Sequence changes in an antibody Fv against a Planctomycetaceae glyoxalase-like domain protein

The binder covered a patch of a Planctomycetaceae glyoxalase-like domain protein where two helices lie beside proline-containing loops. This surface presented small nonpolar side chains, exposed backbone and a few acidic residues. All structures and outcomes here were computed, and none was confirmed by experiment.

Target sequence: MRIEHFAIYAEDTIELADWYCEKFGLKVVFRNEQQPPVFFVADESGMSIEIIGRPPRAQPIDFGDVFHFAFIVDDFDATVAELTAKGVPFEDEIQFADGAVRICYFADPAGNRGQVVYRSQPL

Starting Fv: VH: QVELVQSGAEVKKPGESLKISCKGSGYKFKHYWLGWVRQAPGKGLEWMGIIWPIISLTRYSPSFQGQVTISADKSISTAYLQWSSLKASDTAMYYCARMGGGYSSSVLDYWGQGTLVTVSS VL: DIALTQPASVSGSPGQSITISCTGTSSDPGYKLVFSWYQQHPGKAPKLMIYEDSKRPSGVSNRFSGSKSGNTASLTISGLQAEDEADYYCSSFDVKKVAFVFGGGTKLTVL

In silico complex, binder last:
């Protein structure tokens, strides 16, 4: 077995799907007729992110307590620079093992937490 | 129909506090960085800092780090620039501006009308 | 660490073409600067005139054109009109700092 997808939530699923496609180059691989519609977006690897509708939050998001996902990249500095120029809001870089693992967290417009990660040794 | 509307002109004395506002309309406020630019009388444009409203992530110019506070209330699509203790050298026009997005670089595509702050004895 | 340098002033007569230069430096020698230009009339907010070195936003006259050679940007105004008299700022974005950098500004006088 292998992981097929995981889900993230938004008040406006259309806008969030468009954001990931615009910023990260993902493709819509599925959309249904719900209101708001459910999307699956994916890269060439075949693993999908499901985007599901959620009503407006009554309280602020505690960003430190949310689930996160990660995009693995080959060239960390170039990728973070490109995404930053597109308006992706990265937190400060975190390094482990003397730069063998490099991470930048970001916040999408729906308040979900993601990261861009570099690993000198693949998992 | 993108608009950034700033609060009115202020006349203050040194040592007083001040909080000025910038309200965005006609766009998804939470989807864009919003920045602040200072212009002292007869001088050029000077970058102050920027905020990502959804989590209040800020990046300050070194000249303004610790001198001002940038904040936002995304529920009312409003950003703020705040001083705890004004100086005469804070006399300037202050603009808010939205960061747009291009393919390779970002720009300030929409600007507020400006807020004149005058600090004098 | 980006710095932008503009001439303090330029002048031209109605109908002429003028060019405003902007020379950029970076502490990262491999960094290629991308430029934008803003027009500011007295007492008014700046207006975006050129982005991504040479592109015009909708509603900006084609009399305004931008170009770049190396890390020197140029704003050219053809068919100069009295209404073009304003301050012009070049700008670039520092992706590492998430910060805009402005040149010192150029005052254009139409004689």
């Amino acid at each position: 077995m292998r992981i097929e997808h995981f889900a993230i939530y938004a008040e406006d699923t259309i806008e969030l799907a468009d954001w990931y496609c615009e910023k990260f180059g993902l493709k819509v691989v599925f959309r249904n007729e719900q209101q708001p519609p459910v999307f699956f977006v994916a890269d060439e690897s075949g693993m999908s992110i499901e985007i599901i509708g959620r009503p407006p939050r009554a309280q602020p998001i505690d960003f430190g307590d949310v689930f996160h996902f990660a995009f693995i990249v080959d060239d960390f500095d170039a990728t973070v620079a490109e995404l930053t120029a597109k308006g992706v809001p990265f937190e400060d870089e975190i390094q482990f093992a003397d730069g063998a693992v490099r991470i930048c967290y970001f916040a999408d417009p729906a308040g979900n937490r993601g990261q861009v990660v570099y690993r000198s040794q693949p998992l | 129909q993108v608009e950034l509307v700033q609060s009115g002109a202020e006349v203050k004395k040194p040592g007083e506090s001040l909080k000025i506002s910038c309200k965005g309309s006609g766009y998804k406020f939470k989807h864009y960085w919003l920045g602040w630019v200072r212009q002292a009388p007869g001088k050029g444009l000077e970058w102050m800092g920027i905020i990502w409203p959804i989590i209040s992530l800020t990046r300050y110019s070194p000249s303004f780090q610790g001198q001002v506070t940038i904040s936002a209330d995304k529920s009312i699509s409003t950003a703020y620039l705040q001083w705890s203790s004004l100086k005469a050298s804070d006399t300037a026009m202050y603009y808010c501006a939205r960061m747009g997005g291009g393919y390779s670089s970002s720009v300030l595509d929409y600007w507020g009308q400006g807020t004149l702050v005058t600090v004098s004895s | 660490d980006i710095a932008l340098t503009q001439p303090a002033s330029v002048s031209g007569s109605p109908g002429q073409s003028i060019t405003i230069s902007c020379t950029g430096t970076s502490s990262d020698p491999g960094y290629k600067l991308v430029f934008s230009w803003y027009q500011q009339h007295p007492g008014k907010a700046p207006k975006l005139m050129i982005y991504e070195d040479s592109k015009r936003p909708s509603g900006v006259s084609n009399r305004f054109s931008g170009s770049k050679s190396g890390n020197t940007a140029s704003l050219t105004i053809s068919g100069l009109q009295a209404e073009d008299e304003a301050d012009y700022y070049c700008s670039s974005f520092d992706v590492k700092k998430v910060a805009f950098v402005f040149g010192g500004g150029t005052k254009l006088t139409v004689l």

Binder residues carry H: for the heavy chain or L: for the light chain, and target residues have no prefix. Numbering runs sequentially along each chain and follows no antibody scheme. Each mutant was compared with the parent sequence, meaning the best design up to that point.

Once H:L57F was made, the predicted interaction with the target was severely undermined. This CDR-H2 leucine had rested against P89, whereas the mutant could not be placed reliably. A rigid aromatic ring may have been too bulky for the space beside the proline.

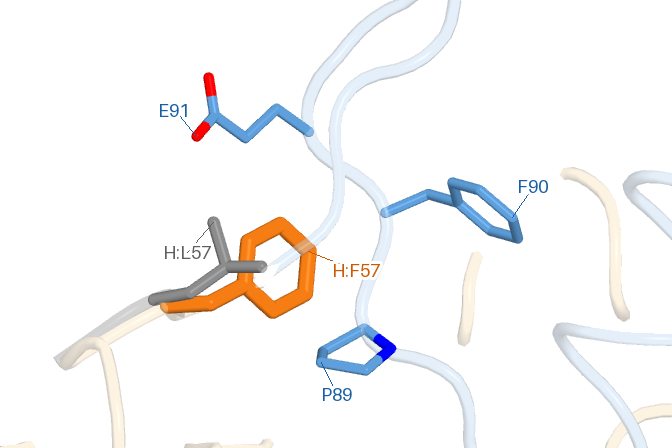
H:L57F is overlaid on the parent pose near P89, F90 and E91, with the old side chain gray, the new one orange and target residues blue. These views use one predicted model apiece and draw its polar contacts as dashes; a bond that most other predictions lack is treated as absent in the text.

The H:R59L and L:V95E mutant was predicted to be far less able to bind. The arginine had formed a salt bridge with D92 and a hydrogen bond to the F90 backbone, and the CDR-L3 valine had lain against A81 and A85. No dependable pose emerged. Leucine cannot make those polar bonds and glutamate is a poor partner for alanines, so either change could have been responsible.

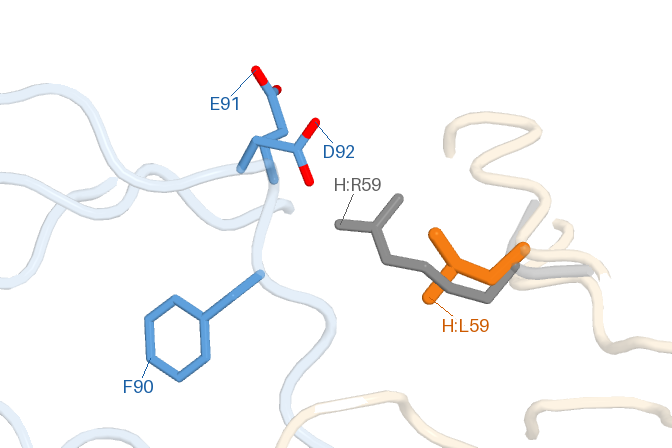
H:R59L is overlaid on the parent pose beside F90, E91 and D92.

Bearing H:L57M and H:S105L, the binder was expected to bind much less strongly. The original leucine had met P89, and the CDR-H3 serine had only grazed A85. The new contacts were uncertain, and the cost of a more flexible methionine could not be separated from that of added bulk in CDR-H3.

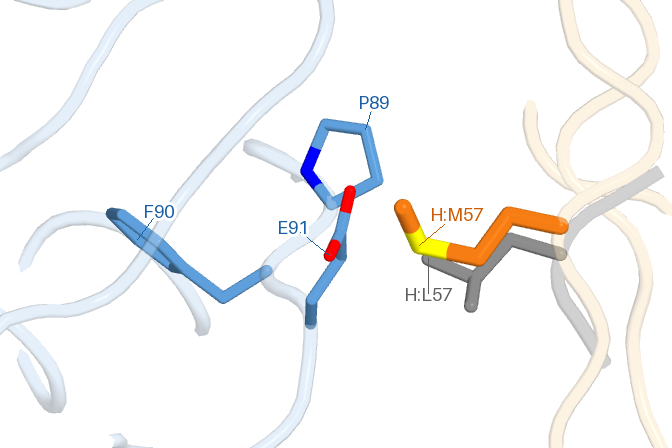
H:L57M is shown with P89, F90 and E91.

With H:I54L in place, the modelled interaction was weakened. The CDR-H2 isoleucine had lightly touched D108, P109 and G111, and the mutant had no trustworthy placement. Such marginal contacts did not explain the loss, although moving the side chain's branch point may have altered the fit of the loop.

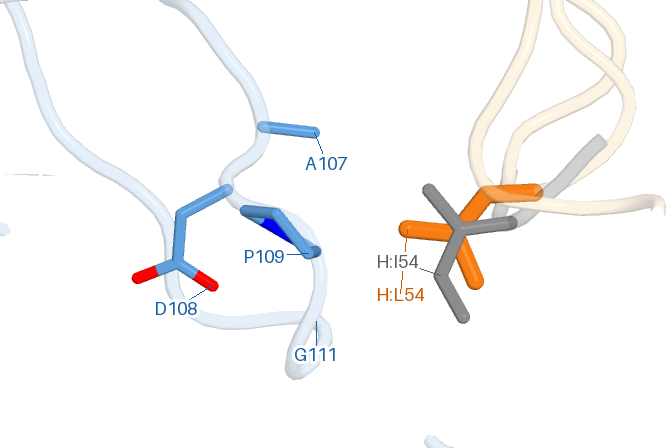
H:I54L is shown beside A107, D108, P109 and G111.

The L:F93N change was predicted to leave the binder far less able to hold the target. This CDR-L3 ring had only skimmed T84 and A85, and the asparagine's contacts could not be established. The size of the loss suggested that the ring might also support the neighbouring binder loops.

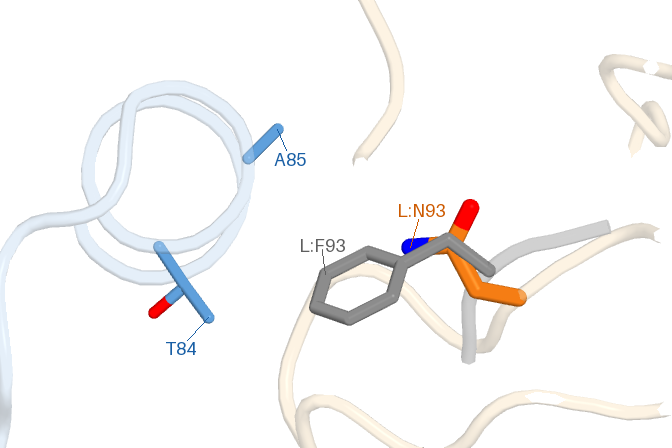
L:F93N is superimposed on the parent pose near T84 and A85.

Carrying H:I55H, the binder had much weaker computed binding. The CDR-H2 isoleucine had nestled against F63 and A107, while the mutant found no convincing pose. A polar imidazole was probably a poor substitute in this hydrophobic spot.

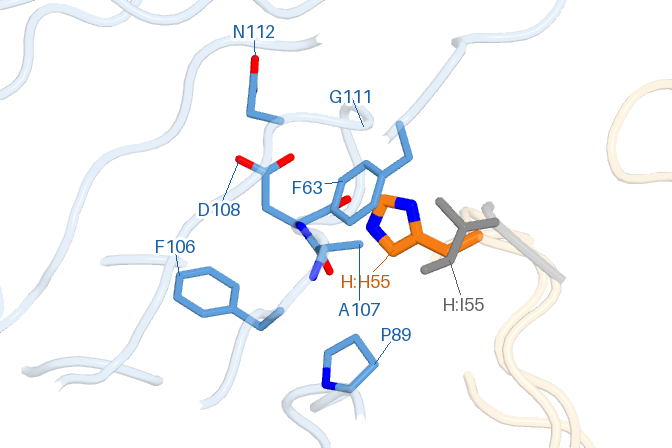
H:I55H is overlaid on the parent pose among F63, P89, F106 and A107.

Once H:M99N was introduced, the predicted interaction deteriorated sharply. The methionine, at the base of CDR-H3, had made only glancing contact with T84 and G87, and the mutant's position was unresolved. Direct contacts explained little here, but a short polar residue may have disturbed packing beneath the binding loops.

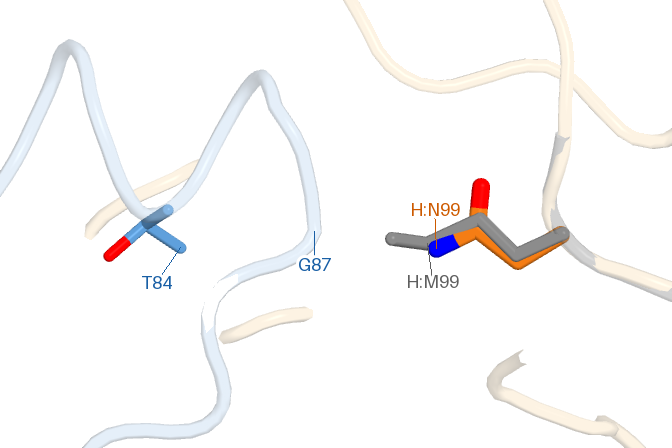
H:M99N is superimposed on the parent pose beside T84 and G87.

The H:W33M mutant was expected to be much less capable of binding. The CDR-H1 tryptophan had covered G87 and P89 and donated a hydrogen bond to the G87 backbone. No reliable complex was obtained. Methionine has neither a flat ring nor a side-chain NH, which suggested that hydrophobicity alone was insufficient here.

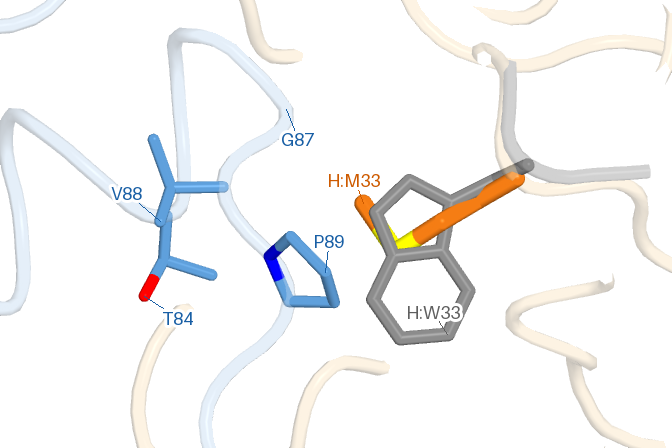
H:W33M is shown with T84, G87, V88 and P89.

With H:W33L and H:I54N, the binder was modelled as binding far less strongly. Leucine could not reproduce the tryptophan's hydrogen bond to G87 or its broad face over P89, and asparagine put a polar group where isoleucine had brushed the P109 loop. The pose was uncertain. The loss was consistent with that of H:W33M, although both changes may have contributed.

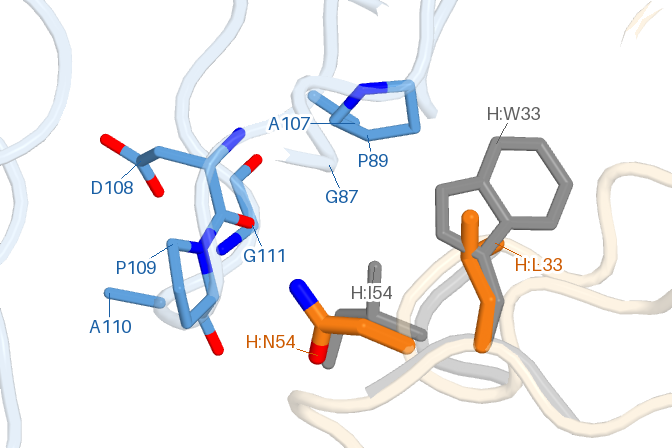
H:W33L and H:I54N are overlaid on the parent pose near G87, P89, D108 and P109.

After H:K28R and L:F93H were made, the computed interaction was greatly weakened. The CDR-H1 lysine had lain against E15 in a salt bridge, and the phenylalanine had bordered T84 and A85. Although one change kept a positive charge and the other kept a ring, the mutant could not be positioned with confidence, and neither change could be singled out.

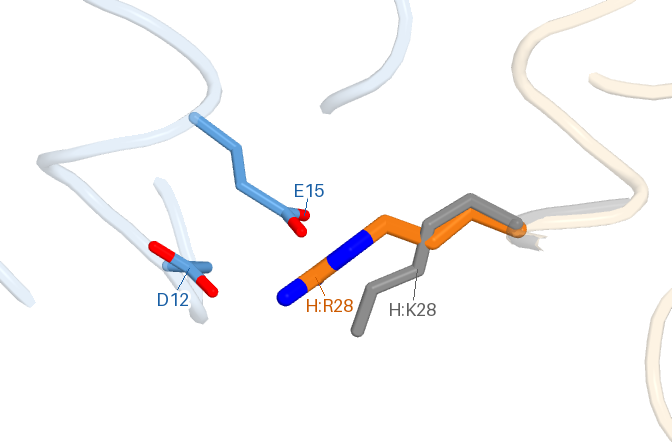
H:K28R is superimposed on the parent pose near D12 and E15.

The H:W52L and H:S105R pair was predicted to leave the binder far less able to bind. The CDR-H2 tryptophan had pressed on P89 and hydrogen-bonded to the A107 backbone, while the serine had just reached A85. New contacts could not be assigned. Loss of the indole and a long charged side chain near the helix were both plausible causes.

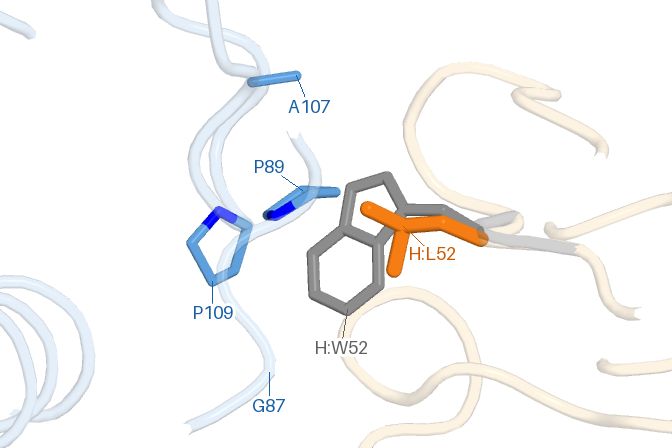
H:W52L is overlaid on the parent pose with G87, P89, A107 and P109.

Bearing H:S104I, the binder was expected to bind less strongly. The serine had scarcely touched A85 and the mutant lacked a settled pose, so contacts offered no clear explanation. A larger, branched residue may have restricted the shape of CDR-H3.

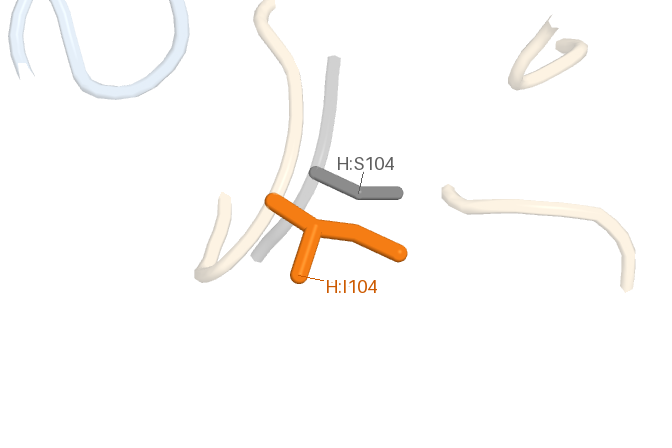
H:S104I is shown with no target residue near enough to be drawn.

When H:K28N and H:I54Y were combined, the predicted interaction was badly undermined. Asparagine removed the charge that had paired with E15, and tyrosine introduced a large ring where isoleucine had skirted D108, P109 and G111. Without a credible pose, lost attraction could not be distinguished from crowding.

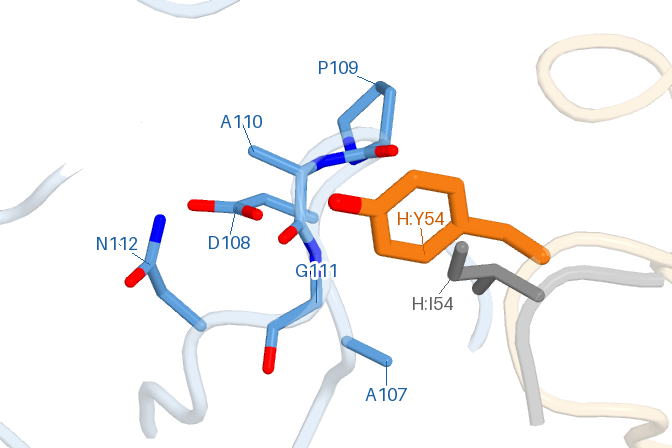
H:I54Y is superimposed on the parent pose along the stretch from A107 to N112.

The H:W33M and H:W52Y mutant was computed to be far less able to bind. The tryptophans had both met P89 while bonding to the backbone at G87 and A107, respectively, and their replacements could not be located reliably. Because H:W33M was already very costly alone, this mutant said little about tyrosine at H:52.

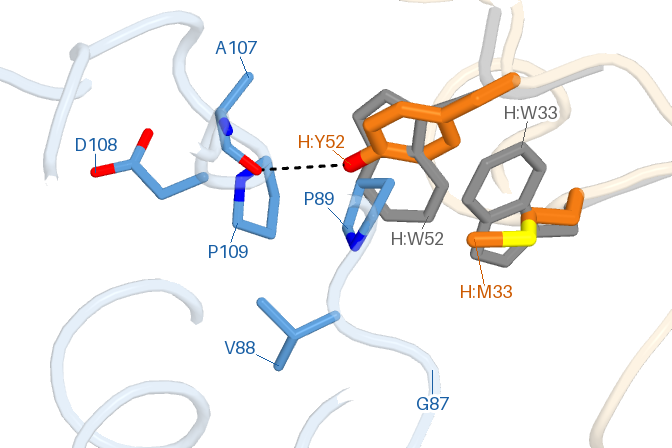
H:W33M and H:W52Y are shown with G87, P89, A107 and P109.

Carrying H:K30N and H:Y103G, the binder was predicted to bind more strongly, and this mutant replaced the starting Fv as the parent sequence. Both before and after, H:30 in CDR-H1 only brushed P109 and H:103 in CDR-H3 only brushed K86. Elsewhere, L:F93 settled against T84. A small adjustment in how the binder sat may have helped, but the contacts did not show which change was responsible.

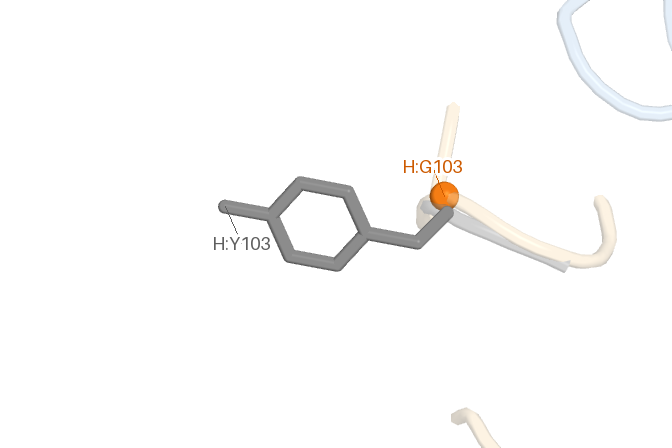
H:Y103G is shown with no target residue close enough to appear.

Once H:H31F was added, the modelled interaction was greatly strengthened, and the change was carried forward. In the parent sequence, this CDR-H1 histidine had lain against E15, W19 and P109. Phenylalanine kept those contacts and also reached L16. Its larger, nonpolar ring probably made a better match for the hydrophobic recess between the helix and the proline.

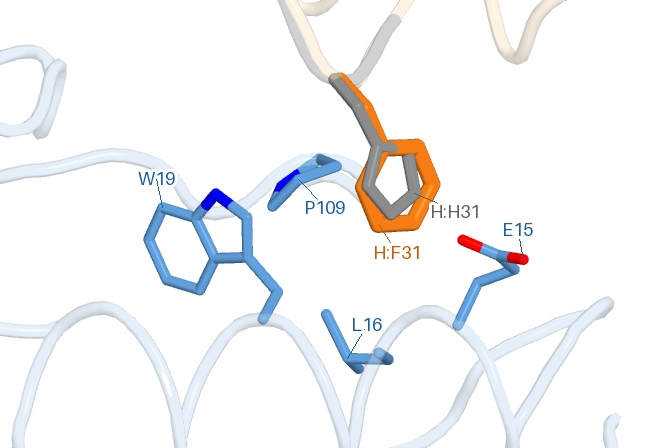
H:H31F is shown among E15, L16, W19 and P109.

The H:F31W and H:S104W mutant was expected to be much less able to bind than this new parent sequence. The phenylalanine had fitted among E15, L16, W19 and P109, and the serine had sat at the margin of A85. No secure pose was found. Tryptophan may have overfilled the recess, but H:S104I had already suggested that bulk at H:104 was unfavorable, so the loss could not be assigned to H:F31W.

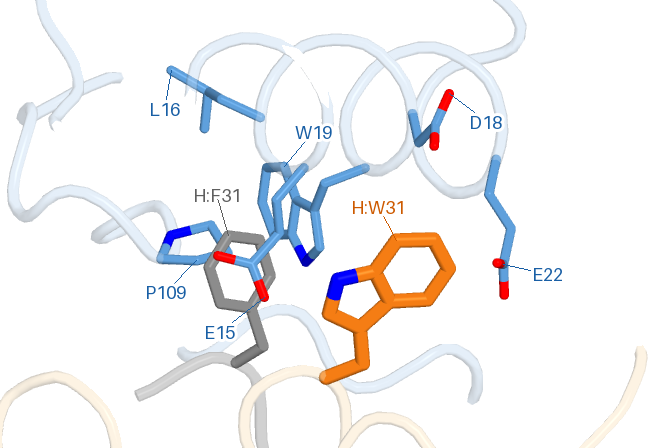
H:F31W is shown near E15, L16, W19, E22 and P109.

The best design overall carried H:K30N, H:H31F and H:Y103G. Its interface was modelled with confidence, and its predicted binding was far better than that of the starting Fv.

Final Fv: VH: QVELVQSGAEVKKPGESLKISCKGSGYKFNFYWLGWVRQAPGKGLEWMGIIWPIISLTRYSPSFQGQVTISADKSISTAYLQWSSLKASDTAMYYCARMGGGGSSSVLDYWGQGTLVTVSS VL: DIALTQPASVSGSPGQSITISCTGTSSDPGYKLVFSWYQQHPGKAPKLMIYEDSKRPSGVSNRFSGSKSGNTASLTISGLQAEDEADYYCSSFDVKKVAFVFGGGTKLTVL

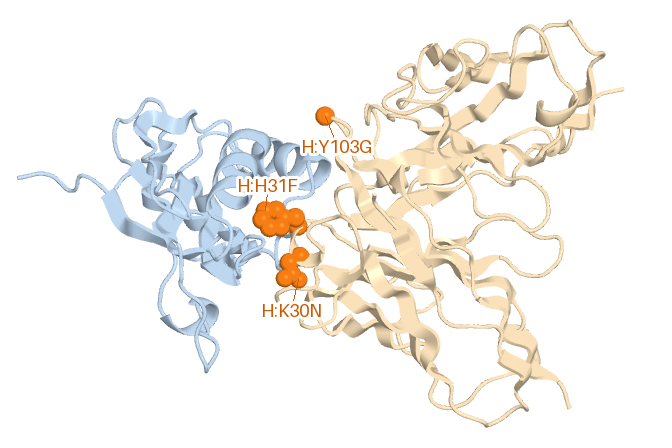
The whole final complex is shown with the target pale blue, the binder pale orange and the side chains that differ from the start as orange spheres.

Taken together, the predictions favored a binder that laid rings and aliphatic side chains around P89 and P109 while hydrogen-bonding to exposed backbone. Single changes supported phenylalanine at H:31 against L16 and W19, tryptophan at H:33 over G87, isoleucines at H:54 and H:55 beside P109 and A107, respectively, and leucine at H:57 on P89. They also supported methionine at H:99 and phenylalanine at L:93, near T84.

Other residues carried the final modelled interface but were never changed alone. H:W52 met both prolines and bonded to the A107 backbone, L:V95 covered A81, T84 and A85, and H:S106 bonded to the A85 backbone. Positive charges met the acidic rim, with H:R59 pairing with D92 and H:K28 now pairing with D12 while still resting on E15.

The predictions favored keeping CDR-H3 small from H:103 to H:105, although only H:104 was tested alone and glycine at H:103 came together with asparagine at H:30. They argued against polar residues at H:55, H:99 and L:93, against giving up the indole at H:33, and against assuming that one hydrophobic shape could stand in for another at H:54 or H:57.